Side-chain substitutions in a minibinder against molybdopterin synthase

The starting design was a 76-residue minibinder that laid three strands and their neighbouring loops against the catalytic subunit of molybdopterin synthase from Leptospiraceae. All structures and binding outcomes described here were computed, and none was measured.

Target sequence: MDHITENKIEITDIIPSLPSMGGYVLFAGIVRNLNEGKMVTHLEYEAYSEMANQMIHSIIMDSKNKWELQYANCIHRLGSLDVGEIAVIVSTGSVHREEAYLANRYIIDRVKHEVPIWKKEYFTDGSSEWSKGCVHDTNHE

Starting binder sequence: GIKEEDIKEVLKFVEKYKGDAIKELIIDDFWFELIHNGYQPQLVVLKKGVAKAVLSVEDKEFEELLEEKIERVEKQ

The two are predicted to dock like this:
């Protein structure tokens, strides 16, 4: 699967060498140590992996139809993640930076809203919860 | 197969449990799973253990899309 992995995501690769690419944007979603006032020890991501992979591919192809991109990719990790580990990366490249920014935001927003990937959070008090949206938080993302 | 009254049962199930994390409803060889991806509740439609569609529960056209997806999945 090109967009779903159980392996640790490492940002050790060089930016793709594409002669016409003048702007490159990388987003990394990282596991935080705090969620809604509770201290998080780790979390587990689950997905319908084949469907999630196909949907991420389609979102990337849609972004290439909206913007002229030299490069676009998204990889989401599944399984058990510790605080500080990367859950998802989105990479976009374009001739000029504006398209890369717009496409990057578009891809991550659609992945987070549409793709069937969900998580269980584990807390320092020994409890755990399947994550939900915050009903009292009206801030934008 | 899924009949009209079964679709109403799915809609009642969704309305009752869309605020929860994970809930399942099985009708015939269809499996309907509510999940919450951290941003919105979703309904995954499975047939014979294979995920066939995912729908946003809060989409204005959810009921129409659900009926359409069930019909397409039954023809497969």

On the binder's strands, Ile35, Val44, Leu46, Ala51 and Val54 covered a largely hydrophobic surface formed by target Tyr48, Met51, Met55, Pro116 and Trp118. Binder Asn37, Gln40 and Gln42 made hydrogen bonds to the target backbone from Lys112 to Glu114, while binder Ala21 and Ile22 rested on target Trp130. Each variant carried one binder mutation and was compared with its parent, the best design so far, called the incumbent.

Variant 1. The mutation p.Trp31Lys ranked far better and was carried forward. On the binder's second strand, tryptophan had made no stable contact with the target, and lysine only grazed target Tyr48. Elsewhere, binder Gln42 gained packing against target Pro116, while binder Tyr39 lost its packing against target Lys112 and Glu141. A polar residue may suit this peripheral site better than a large aromatic one, but the contacts do not explain the size of the gain.

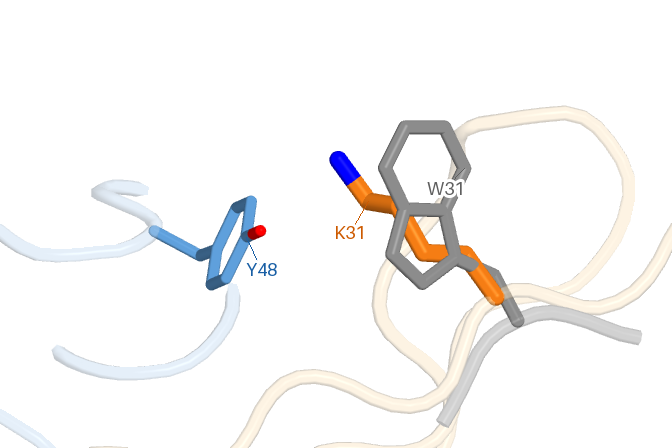
The p.Trp31Lys site beside target Tyr48, with the old side chain in gray, the new one in orange and the target residue in blue. Dashes in these pictures mark polar contacts in a single prediction; a bond that most other predictions lack is treated as absent in the text.

Variant 2. With p.Ala53Met, the prediction was about level, and the incumbent stayed. Alanine and methionine at this fourth-strand position both merely brushed target Met51, so the longer side chain appeared to add little.

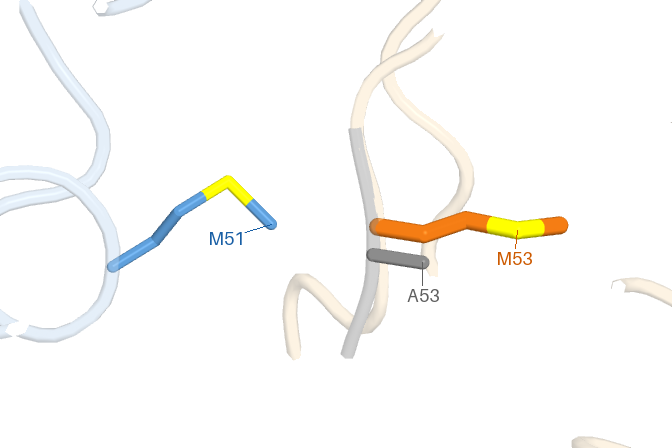
The p.Ala53Met site with target Met51.

Variant 3. At the same position, p.Ala53Phe came out ahead in the prediction and entered the incumbent. Phenylalanine itself hardly reached target Met51, but binder Val44 gained packing against target Met51 and Pro116. The rigid ring may have helped indirectly, settling the neighbouring strand in a way that alanine and flexible methionine did not.

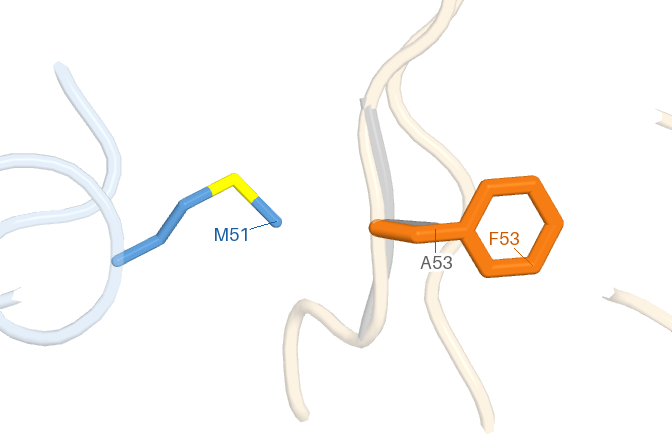
The p.Ala53Phe site with target Met51.

Variant 4. The mutation p.Val54Leu was predicted to be very harmful and was discarded. On the fourth strand, valine had sat against target Met55 and Pro116, and leucine reached target Met51 as well. However, binder Gln42 and Val44 lost their packing against target Pro116, and binder Ala51 parted from target Met51. The extra bulk probably propped its neighbours away from the surface.

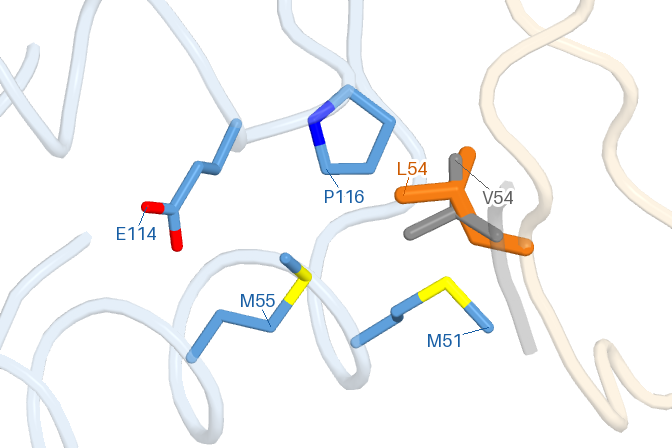
The p.Val54Leu site with target Met51, Met55, Glu114 and Pro116.

Variant 5. The design carrying p.Gln42His ranked far worse and was set aside. From the third strand, glutamine had hydrogen-bonded to the backbone of target Glu114 and leaned on Pro116. Histidine bonded to the backbone of both target His113 and Glu114 but left Pro116. Although some packing appeared elsewhere, binder Ile35 also left target Pro116, binder Glu33 stopped packing against target Tyr48, and binder Asn37 lost its bond to target His113. The ring seemed to win its contacts at the expense of the wider fit.

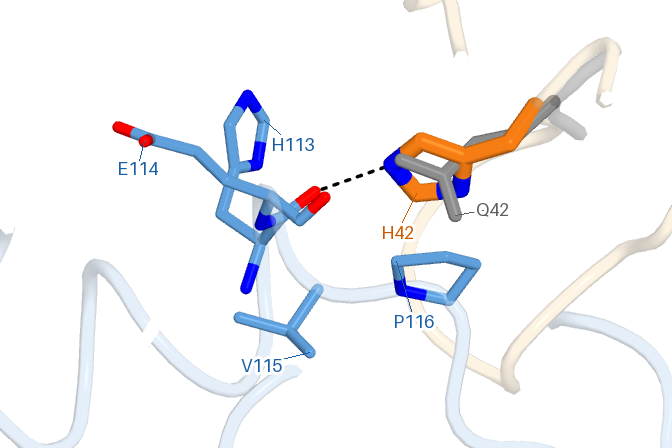
The p.Gln42His site with target His113, Glu114, Val115 and Pro116.

Variant 6. The model judged p.His36Tyr harmless but no improvement, leaving the incumbent in place. On the second strand, histidine had touched target Lys132 and hydrogen-bonded to the backbone of Gly133. Tyrosine lay along target Ser131, Lys132 and Gly133 without that bond, and binder Asn37 lost a backbone bond to target Val115. Broader packing may have offset the polar losses.

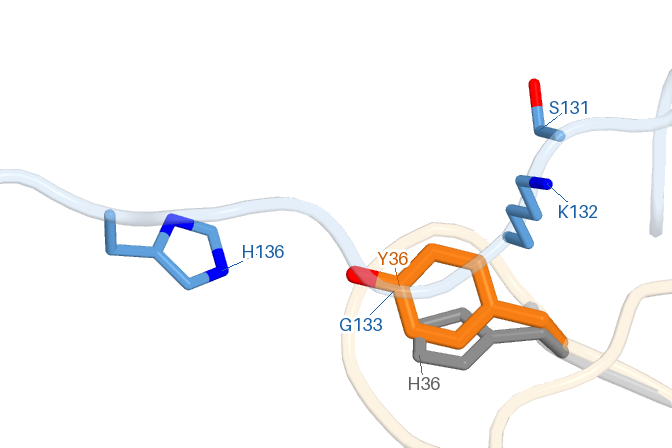
The p.His36Tyr site with target Ser131, Lys132, Gly133 and His136.

Variant 7. By the model, p.Asn37Leu made the design far less likely to bind, and it was rejected. This loop asparagine had hydrogen-bonded to the backbone of target Lys112, His113 and Val115. With leucine, the binder could not be placed reliably. Leucine is similar in size but has no side-chain amide, so it presumably left those backbone groups without a partner.

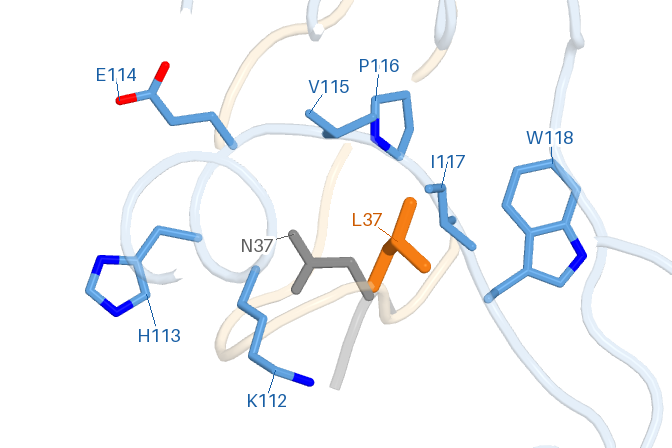
The p.Asn37Leu variant laid onto the earlier design's pose, with target Lys112 through Trp118.

Variant 8. The charge reversal p.Glu33Lys was predicted to be helpful and was retained. On the second strand, glutamate had both hydrogen-bonded to target Tyr48 and rested against it. Lysine gave up the bond but lay against both target Tyr48 and Trp118, while binder Asn37 lost its bond to target Val115. A long aliphatic chain with a positive tip suits aromatic rings, which may account for the gain.

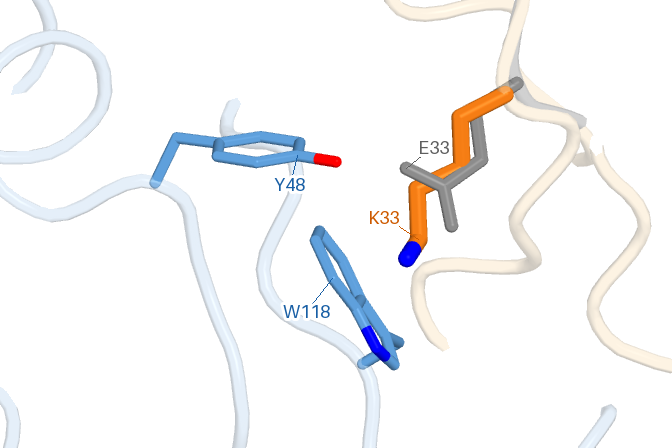
The p.Glu33Lys site with target Tyr48 and Trp118.

Variant 9. The mutation p.Val44Arg fell far behind in the prediction and was dropped. This third-strand valine had nestled among target Tyr48, Met51 and Pro116, whereas the arginine variant had no dependable binding arrangement. A long, charged side chain probably could not fit this hydrophobic site.

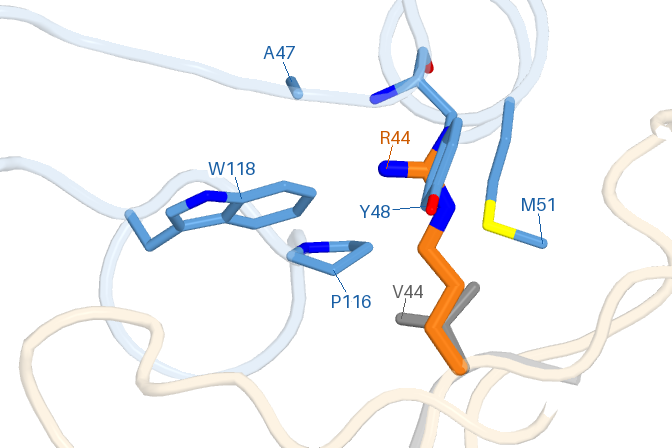
The p.Val44Arg variant laid onto the earlier design's pose, with target Ala47, Tyr48, Met51, Pro116 and Trp118.

Variant 10. Repeated on the incumbent that now carried Lys33, p.Asn37Leu ranked far worse and was not kept. Asparagine here had bonded to the backbone of target Lys112 and His113, and replacing it again left the binder's placement uncertain. These bonds appeared to matter even without the one to target Val115.

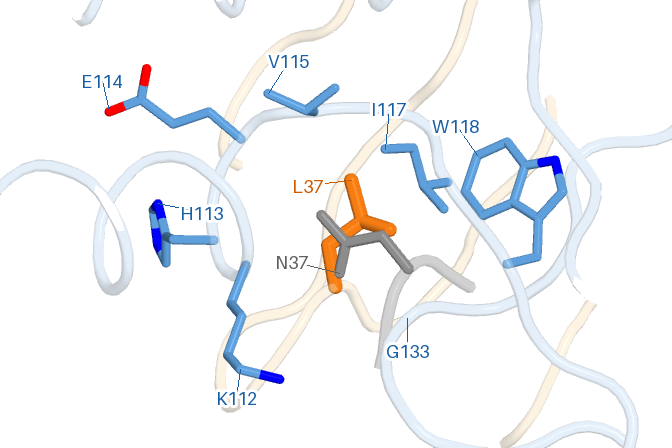
The p.Asn37Leu site with target residues including Lys112, His113, Glu114 and Val115.

Variant 11. The prediction put p.Gln40Leu behind the incumbent, which was unchanged. The loop glutamine had hydrogen-bonded to the backbone of target His113, a residue that leucine only skimmed. Loss of that bond was the likely cost, though the penalty was smaller than at binder position 37.

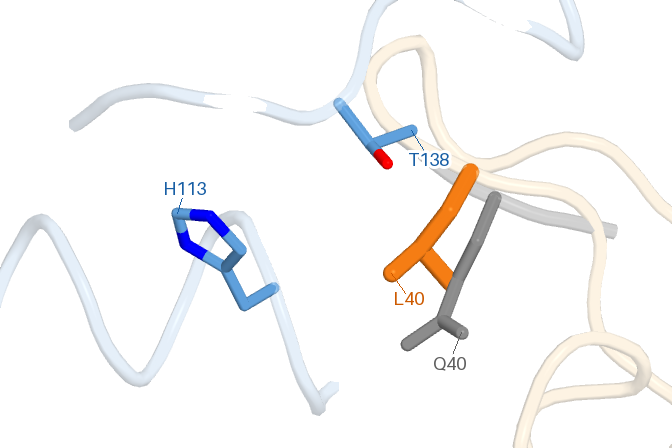
The p.Gln40Leu site with target His113 and Thr138.

Variant 12. The charge reversal p.Lys12Glu ranked about the same and was not adopted. Neither side chain, on the binder's first helix, kept any contact with the target, which probably explains why charge mattered little here.

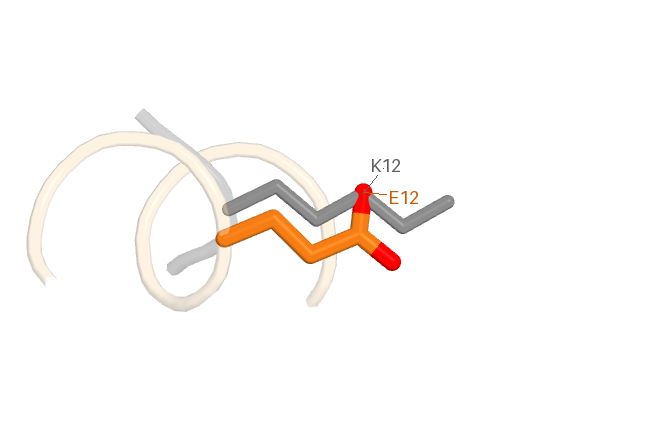
The p.Lys12Glu site, with no target residue close enough to be drawn.

Variant 13. Tried again in the presence of binder Lys33, p.Val54Leu was predicted to be harmful, and valine stayed. Leucine once more added target Met51 to the contacts with Met55 and Pro116. Binder Asn37 regained its bond to target Val115, but binder Val44 lost target Pro116. Less of the surrounding packing was disturbed than in variant 4, perhaps explaining the milder penalty.

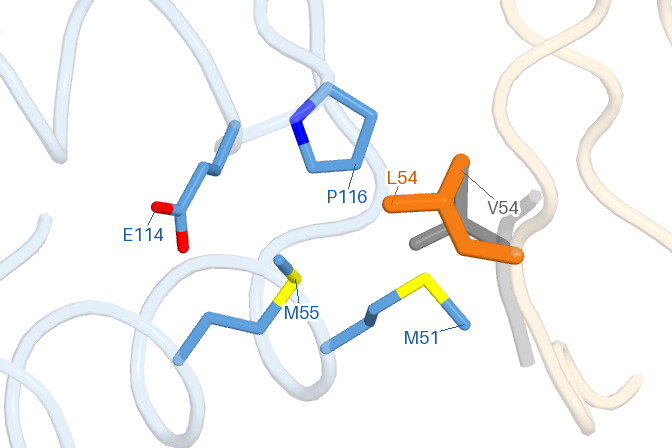
The p.Val54Leu site with target Met51, Met55, Glu114 and Pro116.

Variant 14. With p.Ala51Val, the design came out far behind in the prediction and was discarded. Like alanine, valine at this fourth-strand position touched target Tyr48 and Met51. Yet binder Val44 lost target Met51 and Pro116, and binder Lys33 lost target Trp118. The branched side chain apparently acted as a wedge where a methyl group had allowed close approach.

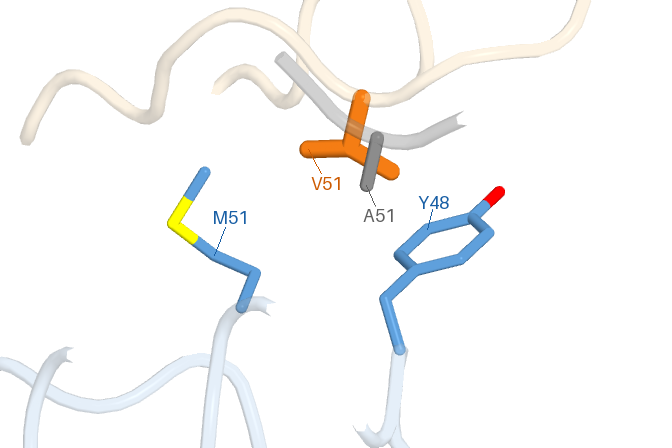
The p.Ala51Val site with target Tyr48 and Met51.

Variant 15. The mutation p.Asn37Phe was predicted to be very harmful, so the incumbent stood. Asparagine had bonded to the backbone of target Lys112 and His113, but phenylalanine yielded no trustworthy placement of the binder. Together with the leucine variants, this suggested that hydrophobic bulk could not replace those bonds.

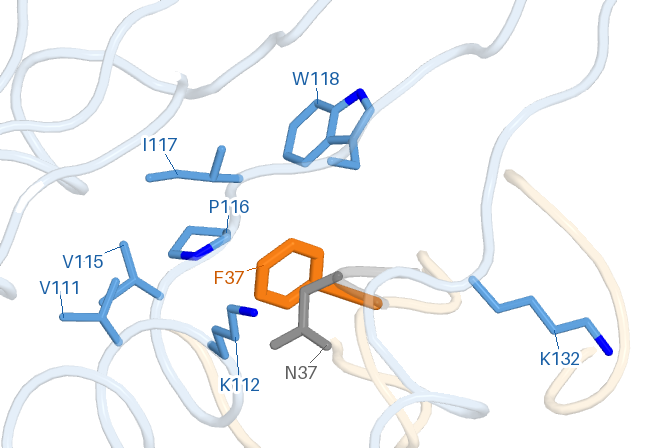
The p.Asn37Phe site with target residues including Lys112, Val115, Pro116 and Trp118.

Variant 16. The prediction was essentially unchanged by p.Ile22Met, which was not carried forward. Both side chains reached from a binder loop to target Trp118 and Trp130, and binder Asn37 recovered its bond to target Val115 without evident benefit. Either hydrophobic residue seemed adequate against these rings.

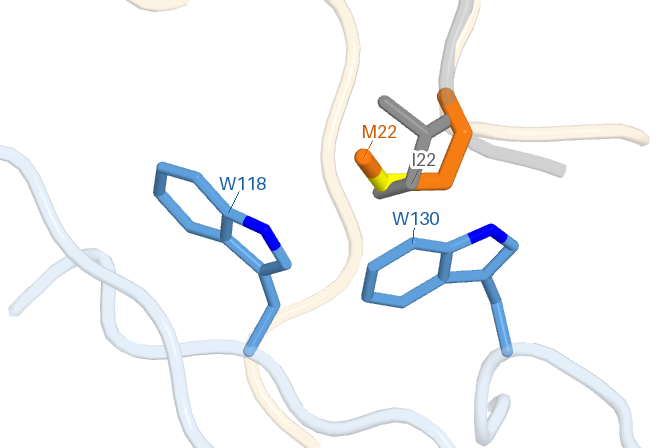
The p.Ile22Met site with target Trp118 and Trp130.

The best design overall was variant 8, which combined p.Trp31Lys, p.Ala53Phe and p.Glu33Lys. It ranked far better than the starting design, and its interface was predicted with confidence.

Final binder sequence: GIKEEDIKEVLKFVEKYKGDAIKELIIDDFKFKLIHNGYQPQLVVLKKGVAKFVLSVEDKEFEELLEEKIERVEKQ

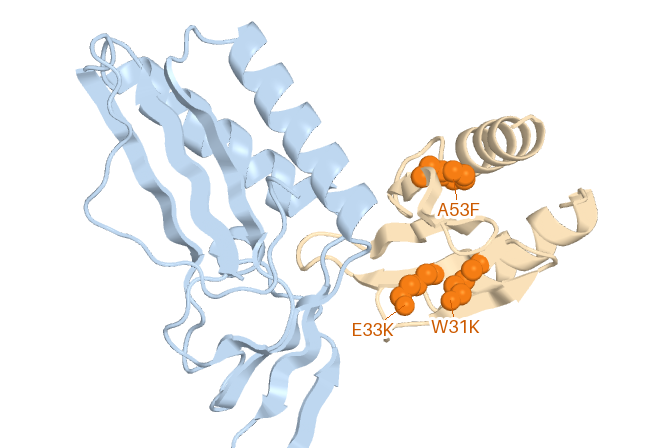
The whole final complex, with the target in pale blue, the binder in pale orange and the side chains that differ from the start as orange spheres.

Against this target, the predictions favor compact hydrophobic side chains over target Tyr48, Met51, Met55 and Pro116, supplied by binder Val44, Ala51 and Val54. They also favor amides at binder positions 37, 40 and 42, bonded to the target backbone from Lys112 to Glu114. Around these regions, they prefer lysine to glutamate at binder position 33, beside target Tyr48 and Trp118, and they favor binder Lys31 and Phe53 despite little direct contact. Binder positions 12, 22 and 36 tolerated the one replacement tried at each. The predictions argue against extra bulk at binder positions 51 and 54, arginine at 44, histidine at 42 and hydrophobic residues at 37 or 40. A new contact was generally a poor bargain when it cost the neighbouring residues their packing.